Designing a minibinder against an Algoriphagus ferredoxin subunit

An arginine sits on a strand of the target, its long, positively charged side chain neighboured by leucines. What should a binder set against such a surface? The target is the ferredoxin subunit of a nitrite reductase or ring-hydroxylating dioxygenase from Algoriphagus, possibly just one domain of it.

Target sequence: MKQFLFGNSPDSVNDLFPDRVIKRLLLDEEEIGVLRIGNTFFAFQSSCPHRGASLIQAHINGQGEIICPLHQYRFDLKTGQLKMGFCGDLKVFQTQLTEEGLLVFTQ

Starting binder, 80 residues: MSEDEKKAIEAIKKVAKEVLESLPRNSVLTVYVGNLEIDLAISKSKKKIKVFIDVFDPNGGYEELEPMTYTYEEFKKALQ

Predicted complex (target, then binder):
């Protein structure tokens, strides 16, 4: 398990991750999406498990689900669990906000 | 290089100081110009910047261009 640090303080992390805007990050060479909602961070694979459509501009609904734009498959942001559709779950990554910034962990 | 890619590079040059100050840390910077959203994702360990360009359509769609990948040295040259 590797960890990657973004920012240098909680305030700098809020600047890097505007509320409800999915940001592209690199964990080494792996592209992921990270989304801040309030003080909670969600990190997930950038491509939909169904057919690889990009999730970077995807809609987030009021139930905390990310909606793939291609076929409207829905995944729980907290767990990655598929909620609507026929494919595998969304890969998610653990995050931790610290006084030194946001840590993102690979599995 | 396409016109959208040229437009993106020119926009990045206008914020070059901020981008260069983000090296060598893991980071992401977003630049908007016209109908383009440009994301620069920086990998400290791999010493690479990956440039993503989303081209938005007035009718609500968008297209992701093939990302451009630079080493730190290539990126610094591109900003000159």
């Amino acid at each position: 398990m590797k960890q990657f640090l973004f920012g240098n303080s909680p305030d700098s992390v809020n600047d890097l991750f505007p509320d409800r805007v999915i940001k592209r990050l690199l964990l080494d060479e792996e592209e992921i999406g990270v989304l801040r909602i309030g003080n909670t961070f969600f990190a997930f694979q950038s491509s939909c498990p169904h057919r690889g459509a990009s999730l970077i501009q995807a809609h987030i609904n009021g139930q905390g689900e990310i909606i793939c734009p291609l076929h409207q498959y829905r995944f729980d942001l907290k767990t990655g669990q598929l909620k609507m559709g026929f494919c595998g779950d969304l890969k998610v990554f653990q995050t931790q906000l610290t006084e030194e910034g946001l840590l993102v962990f690979t599995q | 290089m396409s016109e959208d890619e040229k437009k993106a590079i020119e926009a990045i040059k206008k914020v070059a100081k901020e981008v260069l100050e983000s090296l060598p840390r893991n980071s992401v910077l977003t630049v908007y110009v016209g109908n383009l959203e440009i994301d620069l994702a920086i990998s400290k360990s791999k010493k690479k910047i990956k440039v993503f360009i989303d081209v938005f359509d007035p009718n609500g769609g968008y297209e992701e261009l093939e990302p451009m990948t630079y080493t730190y040295e290539e990126f610094k040259k591109a900003l000159q």

Every structure and verdict on binding here comes from computation, and none from experiment. Each mutant is built from the running best and compared with it. Mutated positions always belong to the binder.

What happens with E to D at position 64? This strand glutamate forms a salt bridge with target R24 and a hydrogen bond with target S54. Prediction: the mutant underperforms in silico. Although binder K50 gains a salt bridge to target E31, D64 only grazes the old partners, probably because it is one carbon shorter.

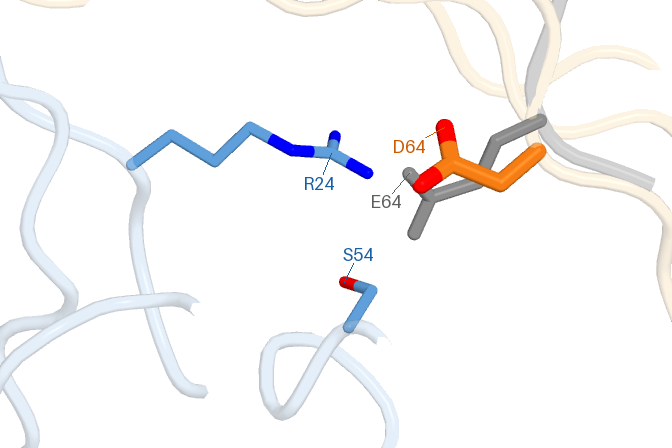
E to D at position 64 near target R24 and S54, with the old side chain gray, the new one orange and target residues blue. Throughout, dashed lines are the polar contacts of just the one model drawn; only those that persist from model to model count as bonds in the text.

How about Y to K at position 62, where the tyrosine rests against target Q57? Prediction: far inferior by the score. No reliable binding pose emerges. A flexible, charged chain may be a poor substitute for a flat ring against the glutamine.

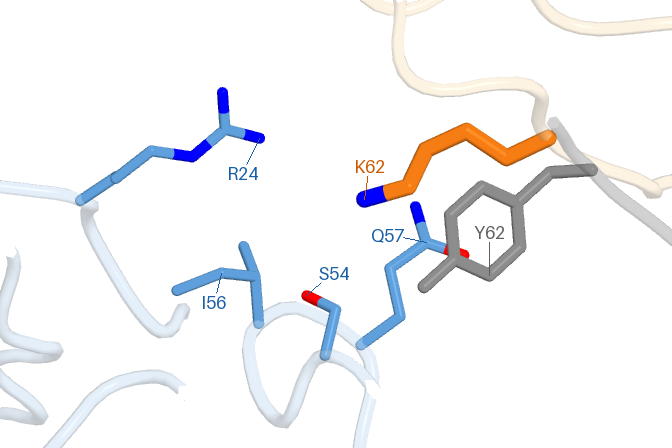
Y to K at position 62, with target R24, S54, I56 and Q57.

Binder F56 also leans on target Q57, so what does F to Y at position 56 do? Prediction: it underperforms in silico. The new hydroxyl allows a hydrogen bond to Q57, but binder D54 loses its own, suggesting that the two compete.

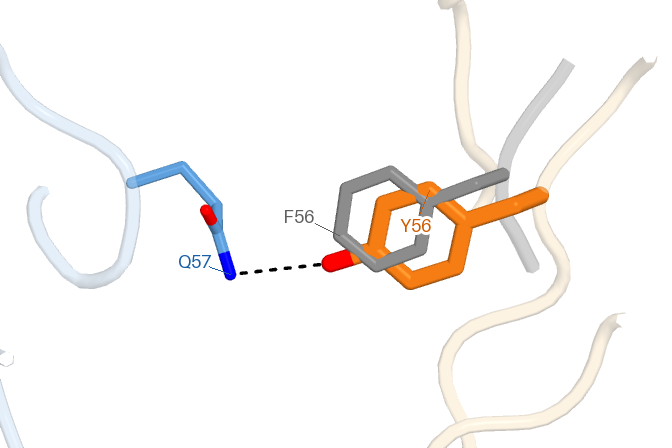
F to Y at position 56, with target Q57.

What if T to F at position 30 accompanies F to I at position 56? The threonine hydrogen-bonds to target K23, and the phenylalanine lies against target Q57. Prediction: by the score, the pair is far inferior. The model finds no convincing pose. Losing either the hydroxyl or the ring could be responsible.

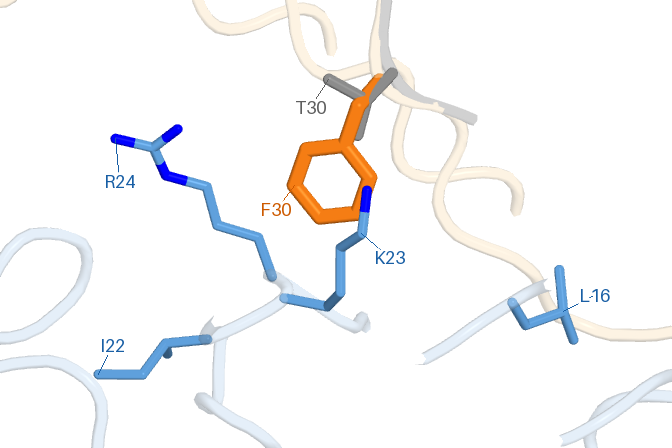
T to F at position 30, overlaid on the earlier design's pose, with target L16, I22, K23 and R24.

Do S to A at position 27 and A to V at position 78 matter? The serine brushes target F6 and L16, while the helical alanine has no lasting target contact. Prediction: the mutant underperforms badly in silico. Its placement becomes uncertain, which such sparse contacts do not explain.

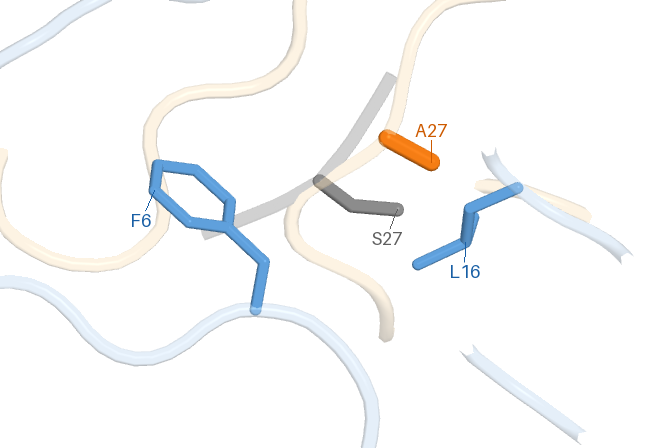
S to A at position 27, with target F6 and L16.

What about F to W at position 52, a strand site lying against target R24 and E31? Prediction: superior by the score, so it becomes the running best. W52 keeps both partners and reaches target L26. Elsewhere, binder K50 forms a salt bridge with target E31 and binder V28 reaches target L16, while binder S43 loses a hydrogen bond. The larger ring probably covers the leucine and the arginine's stalk more fully.

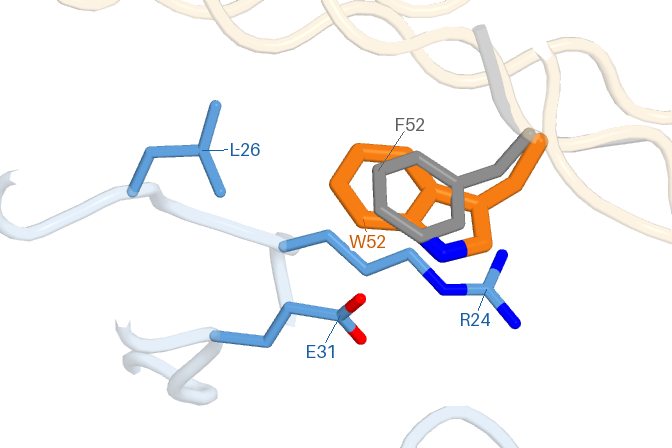
F to W at position 52, with target R24, L26 and E31.

How do V to F at position 28 and D to V at position 54 fare together? The valine touches target L16, K23 and L25; the aspartate has a salt bridge to target R24 and a hydrogen bond to target Q57. Prediction: the mutant outperforms in silico, and both mutations carry forward. F28 extends to target F6 and F17, V54 trades the polar bonds for packing on Q57, and binder S43 regains its bond to the backbone of target D28. Filling a greasy pocket is a plausible cause, but neither mutation is isolated.

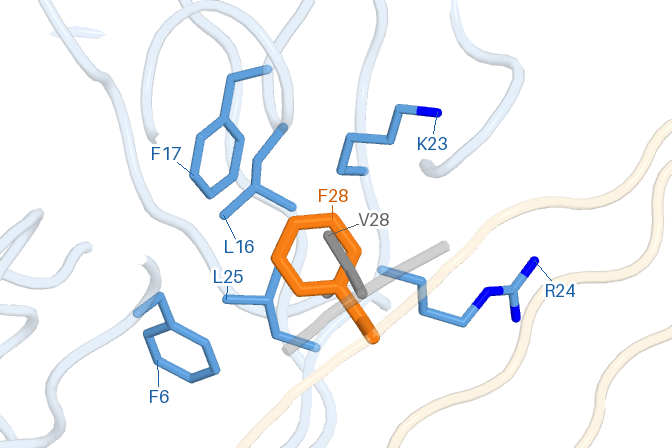
V to F at position 28, with target F6, L16, F17, K23, R24 and L25.

Now what of F to Y at position 28, whose ring nestles among target F6, L16, F17, K23 and L25? Prediction: the score ranks it far inferior. No dependable pose remains. The only addition is a hydroxyl, which presumably lacks room or a bonding partner in this oily pocket.

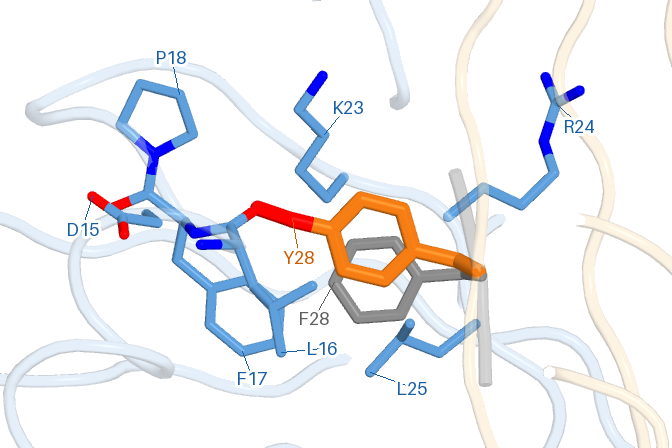
F to Y at position 28, with target residues including L16, F17, K23 and L25.

Where do W to F at position 52 and E to D at position 64 lead? The tryptophan covers target R24, L26 and E31, and the glutamate pairs with R24. Prediction: this mutant is inferior by the score. D64 holds the salt bridge and bonds to target S54, but F52 no longer reaches L26. The smaller ring is a likely cause, though either mutation could contribute.

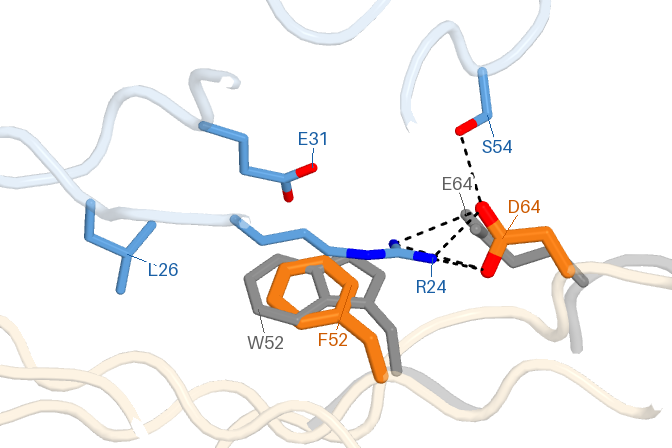
W to F at position 52 and E to D at position 64, with target R24, L26, E31 and S54.

Suppose F to V at position 28 comes with S to M at position 43? The phenylalanine fills the pocket by target F6 and F17; the serine touches target L26 and bonds to the backbone of target D28. Prediction: in silico, it underperforms by a wide margin. There is no trustworthy pose. Valine offers less surface and methionine has no hydroxyl, so both are suspects.

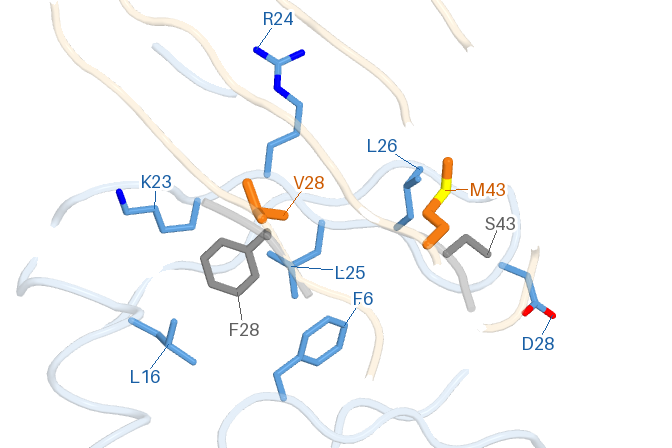
F to V at position 28 and S to M at position 43, overlaid on the earlier design's pose, with target residues including F6, L25, L26 and D28.

And if F to V at position 28 is paired with F to L at position 56? The first ring occupies that same pocket, and the second meets target Q57. Prediction: inferior by the score. V28 gives up target F6 and F17, and L56 makes no consistent contact, so lost packing probably explains it. A pose survives with V28 here, hinting that methionine added to the previous mutant's trouble.

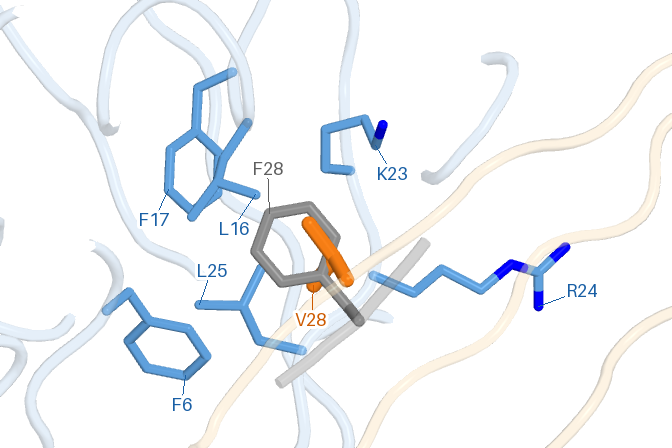
F to V at position 28, with target F6, L16, F17, K23, R24 and L25.

What follows from F to D at position 28 and W to E at position 52? The phenylalanine lies near target K23 in the pocket, and the tryptophan against target R24, L26 and E31. Prediction: it heavily underperforms in silico. The binder finds no clear seat. Nearby positive charges apparently cannot repay the loss of both rings.

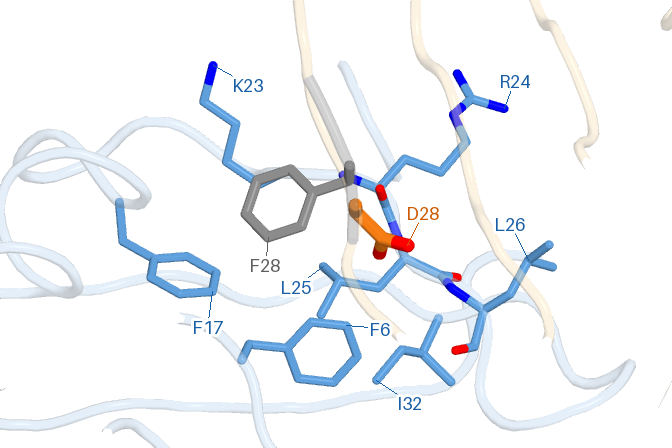
F to D at position 28, overlaid on the earlier design's pose, with target residues including F6, F17, K23 and L25.

How do the loops respond to N to V at position 26 and K to N at position 46? The asparagine touches target F6, and the lysine lies along target D28 and E29. Prediction: the score finds the mutant inferior. V26 merely skims target L16, while N46 hydrogen-bonds to E29. That bond seemingly fails to offset lost packing, including that of binder D39 and S43.

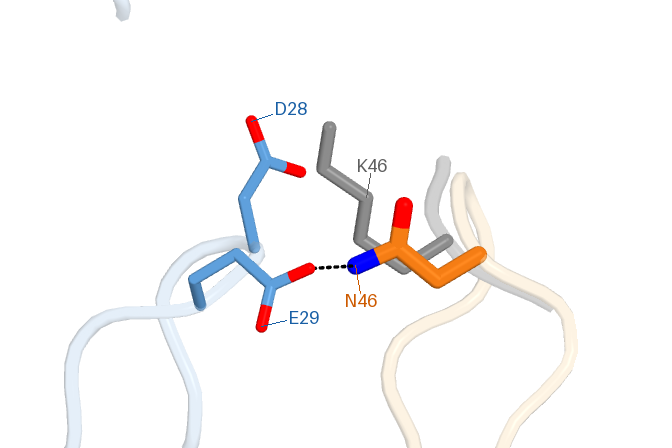
K to N at position 46, with target D28 and E29.

What does S to M at position 27 do, where the serine only brushes target F6? Prediction: far inferior by the score. M27 has no persistent target contact. The contacts leave this unexplained, though the serine may help shape its own strand.

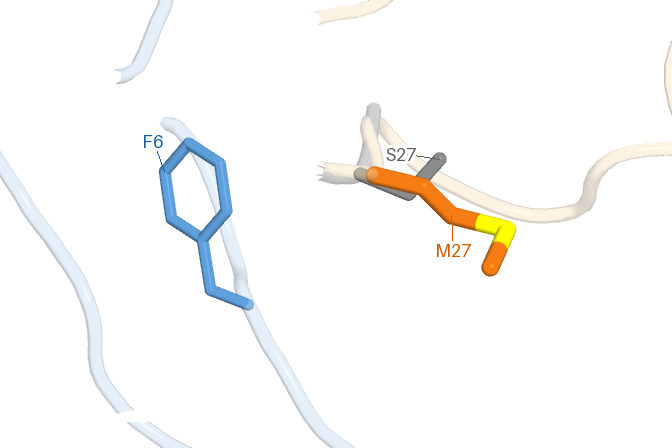
S to M at position 27, with target F6.

What comes of K to L at position 48 with E to D at position 64? The lysine hardly meets target E29, and the glutamate forms a salt bridge with target R24. Prediction: the pair outperforms in silico and becomes the running best. L48 only grazes target L26 and E29, but binder K50 now packs against L26. D64 keeps the salt bridge and adds packing and a hydrogen bond with target S54. Since the aspartate featured in earlier losing mutants, its value probably depends on its surroundings, or the leucine supplies the gain.

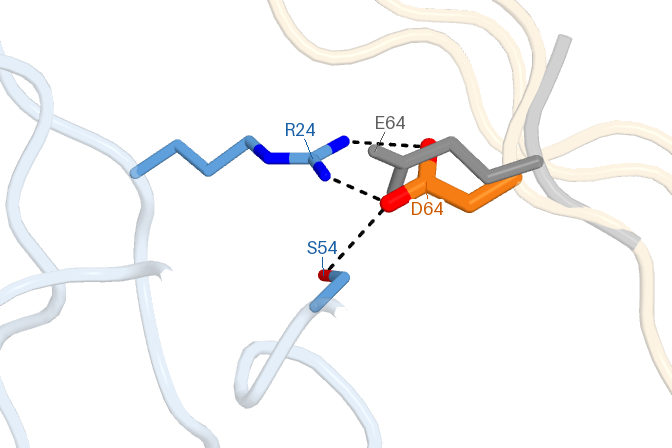
E to D at position 64, with target R24 and S54.

How about N to E at position 26 and F to R at position 28? Both old residues touch target F6, the phenylalanine from within the pocket. Prediction: it underperforms severely in silico. No pose is credible. Charge probably suits this nonpolar patch poorly, though the blame cannot be divided.

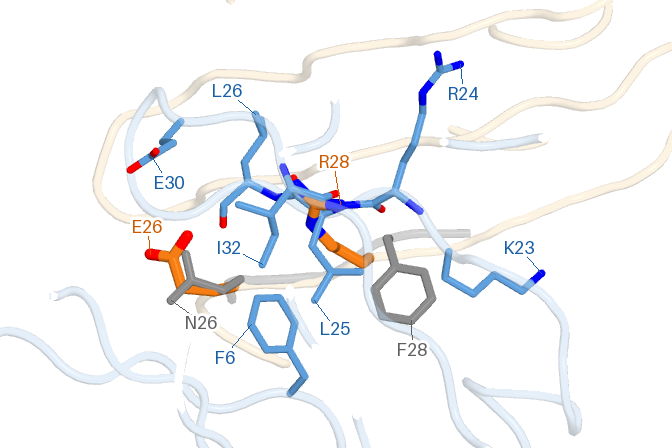
N to E at position 26 and F to R at position 28, overlaid on the earlier design's pose, with target residues including F6, K23 and L25.

What happens with E to K at position 37 and K to Y at position 46? The glutamate scarcely reaches target Q57, and the lysine rests on target D28 and E29. Prediction: about level by the score, so the running best stays. K37 bonds to Q57, Y46 keeps the lysine's partners, and binder W52 bonds to target E31. Binder K50 loses E31 and binder F56 loses Q57, so gains and losses may cancel.

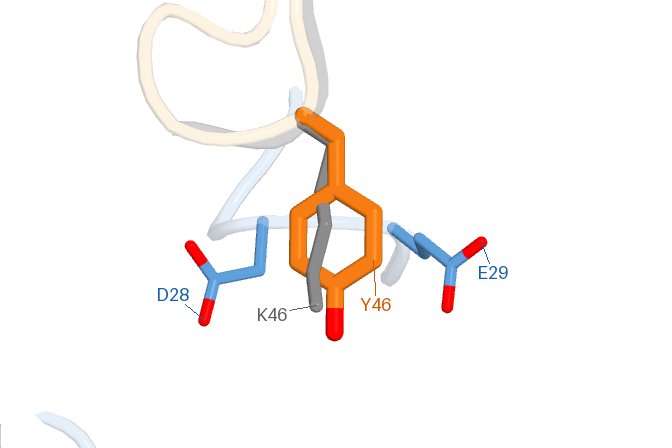
K to Y at position 46, with target D28 and E29.

The overall best carries F28, L48, W52, V54 and D64. It is far superior to the start by the score, and its interface is predicted with confidence.

Final binder: MSEDEKKAIEAIKKVAKEVLESLPRNSFLTVYVGNLEIDLAISKSKKLIKVWIVVFDPNGGYEDLEPMTYTYEEFKKALQ

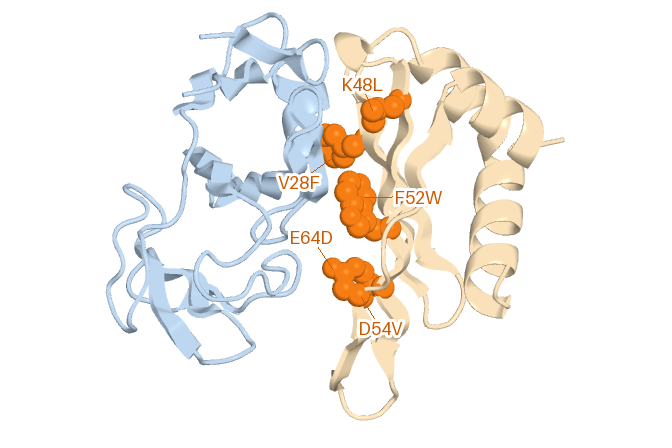
The final complex, with the target pale blue, the binder pale orange and side chains that differ from the start as orange spheres.

So what does this target want? The predictions favor phenylalanine at binder position 28, in the pocket of target F6, L16, F17, K23 and L25, and tryptophan at position 52, across target R24, L26 and E31. They favor keeping binder F56 and Y62 against target Q57, alongside V54. Acids at binder positions 39 and 64 pair with target R24, with the better length at 64 depending on context. Binder K50 pairs with target E31, while the small hydroxyl residues at binder positions 30, 43 and 45 bond to target K23 and D28.

The predictions argue against a hydroxyl or a charge at position 28, shrinking the interface rings, and replacing binder S27 despite its slight contact. A new hydrogen bond is not enough in itself: in these models it can arrive at the expense of another bond or of packing.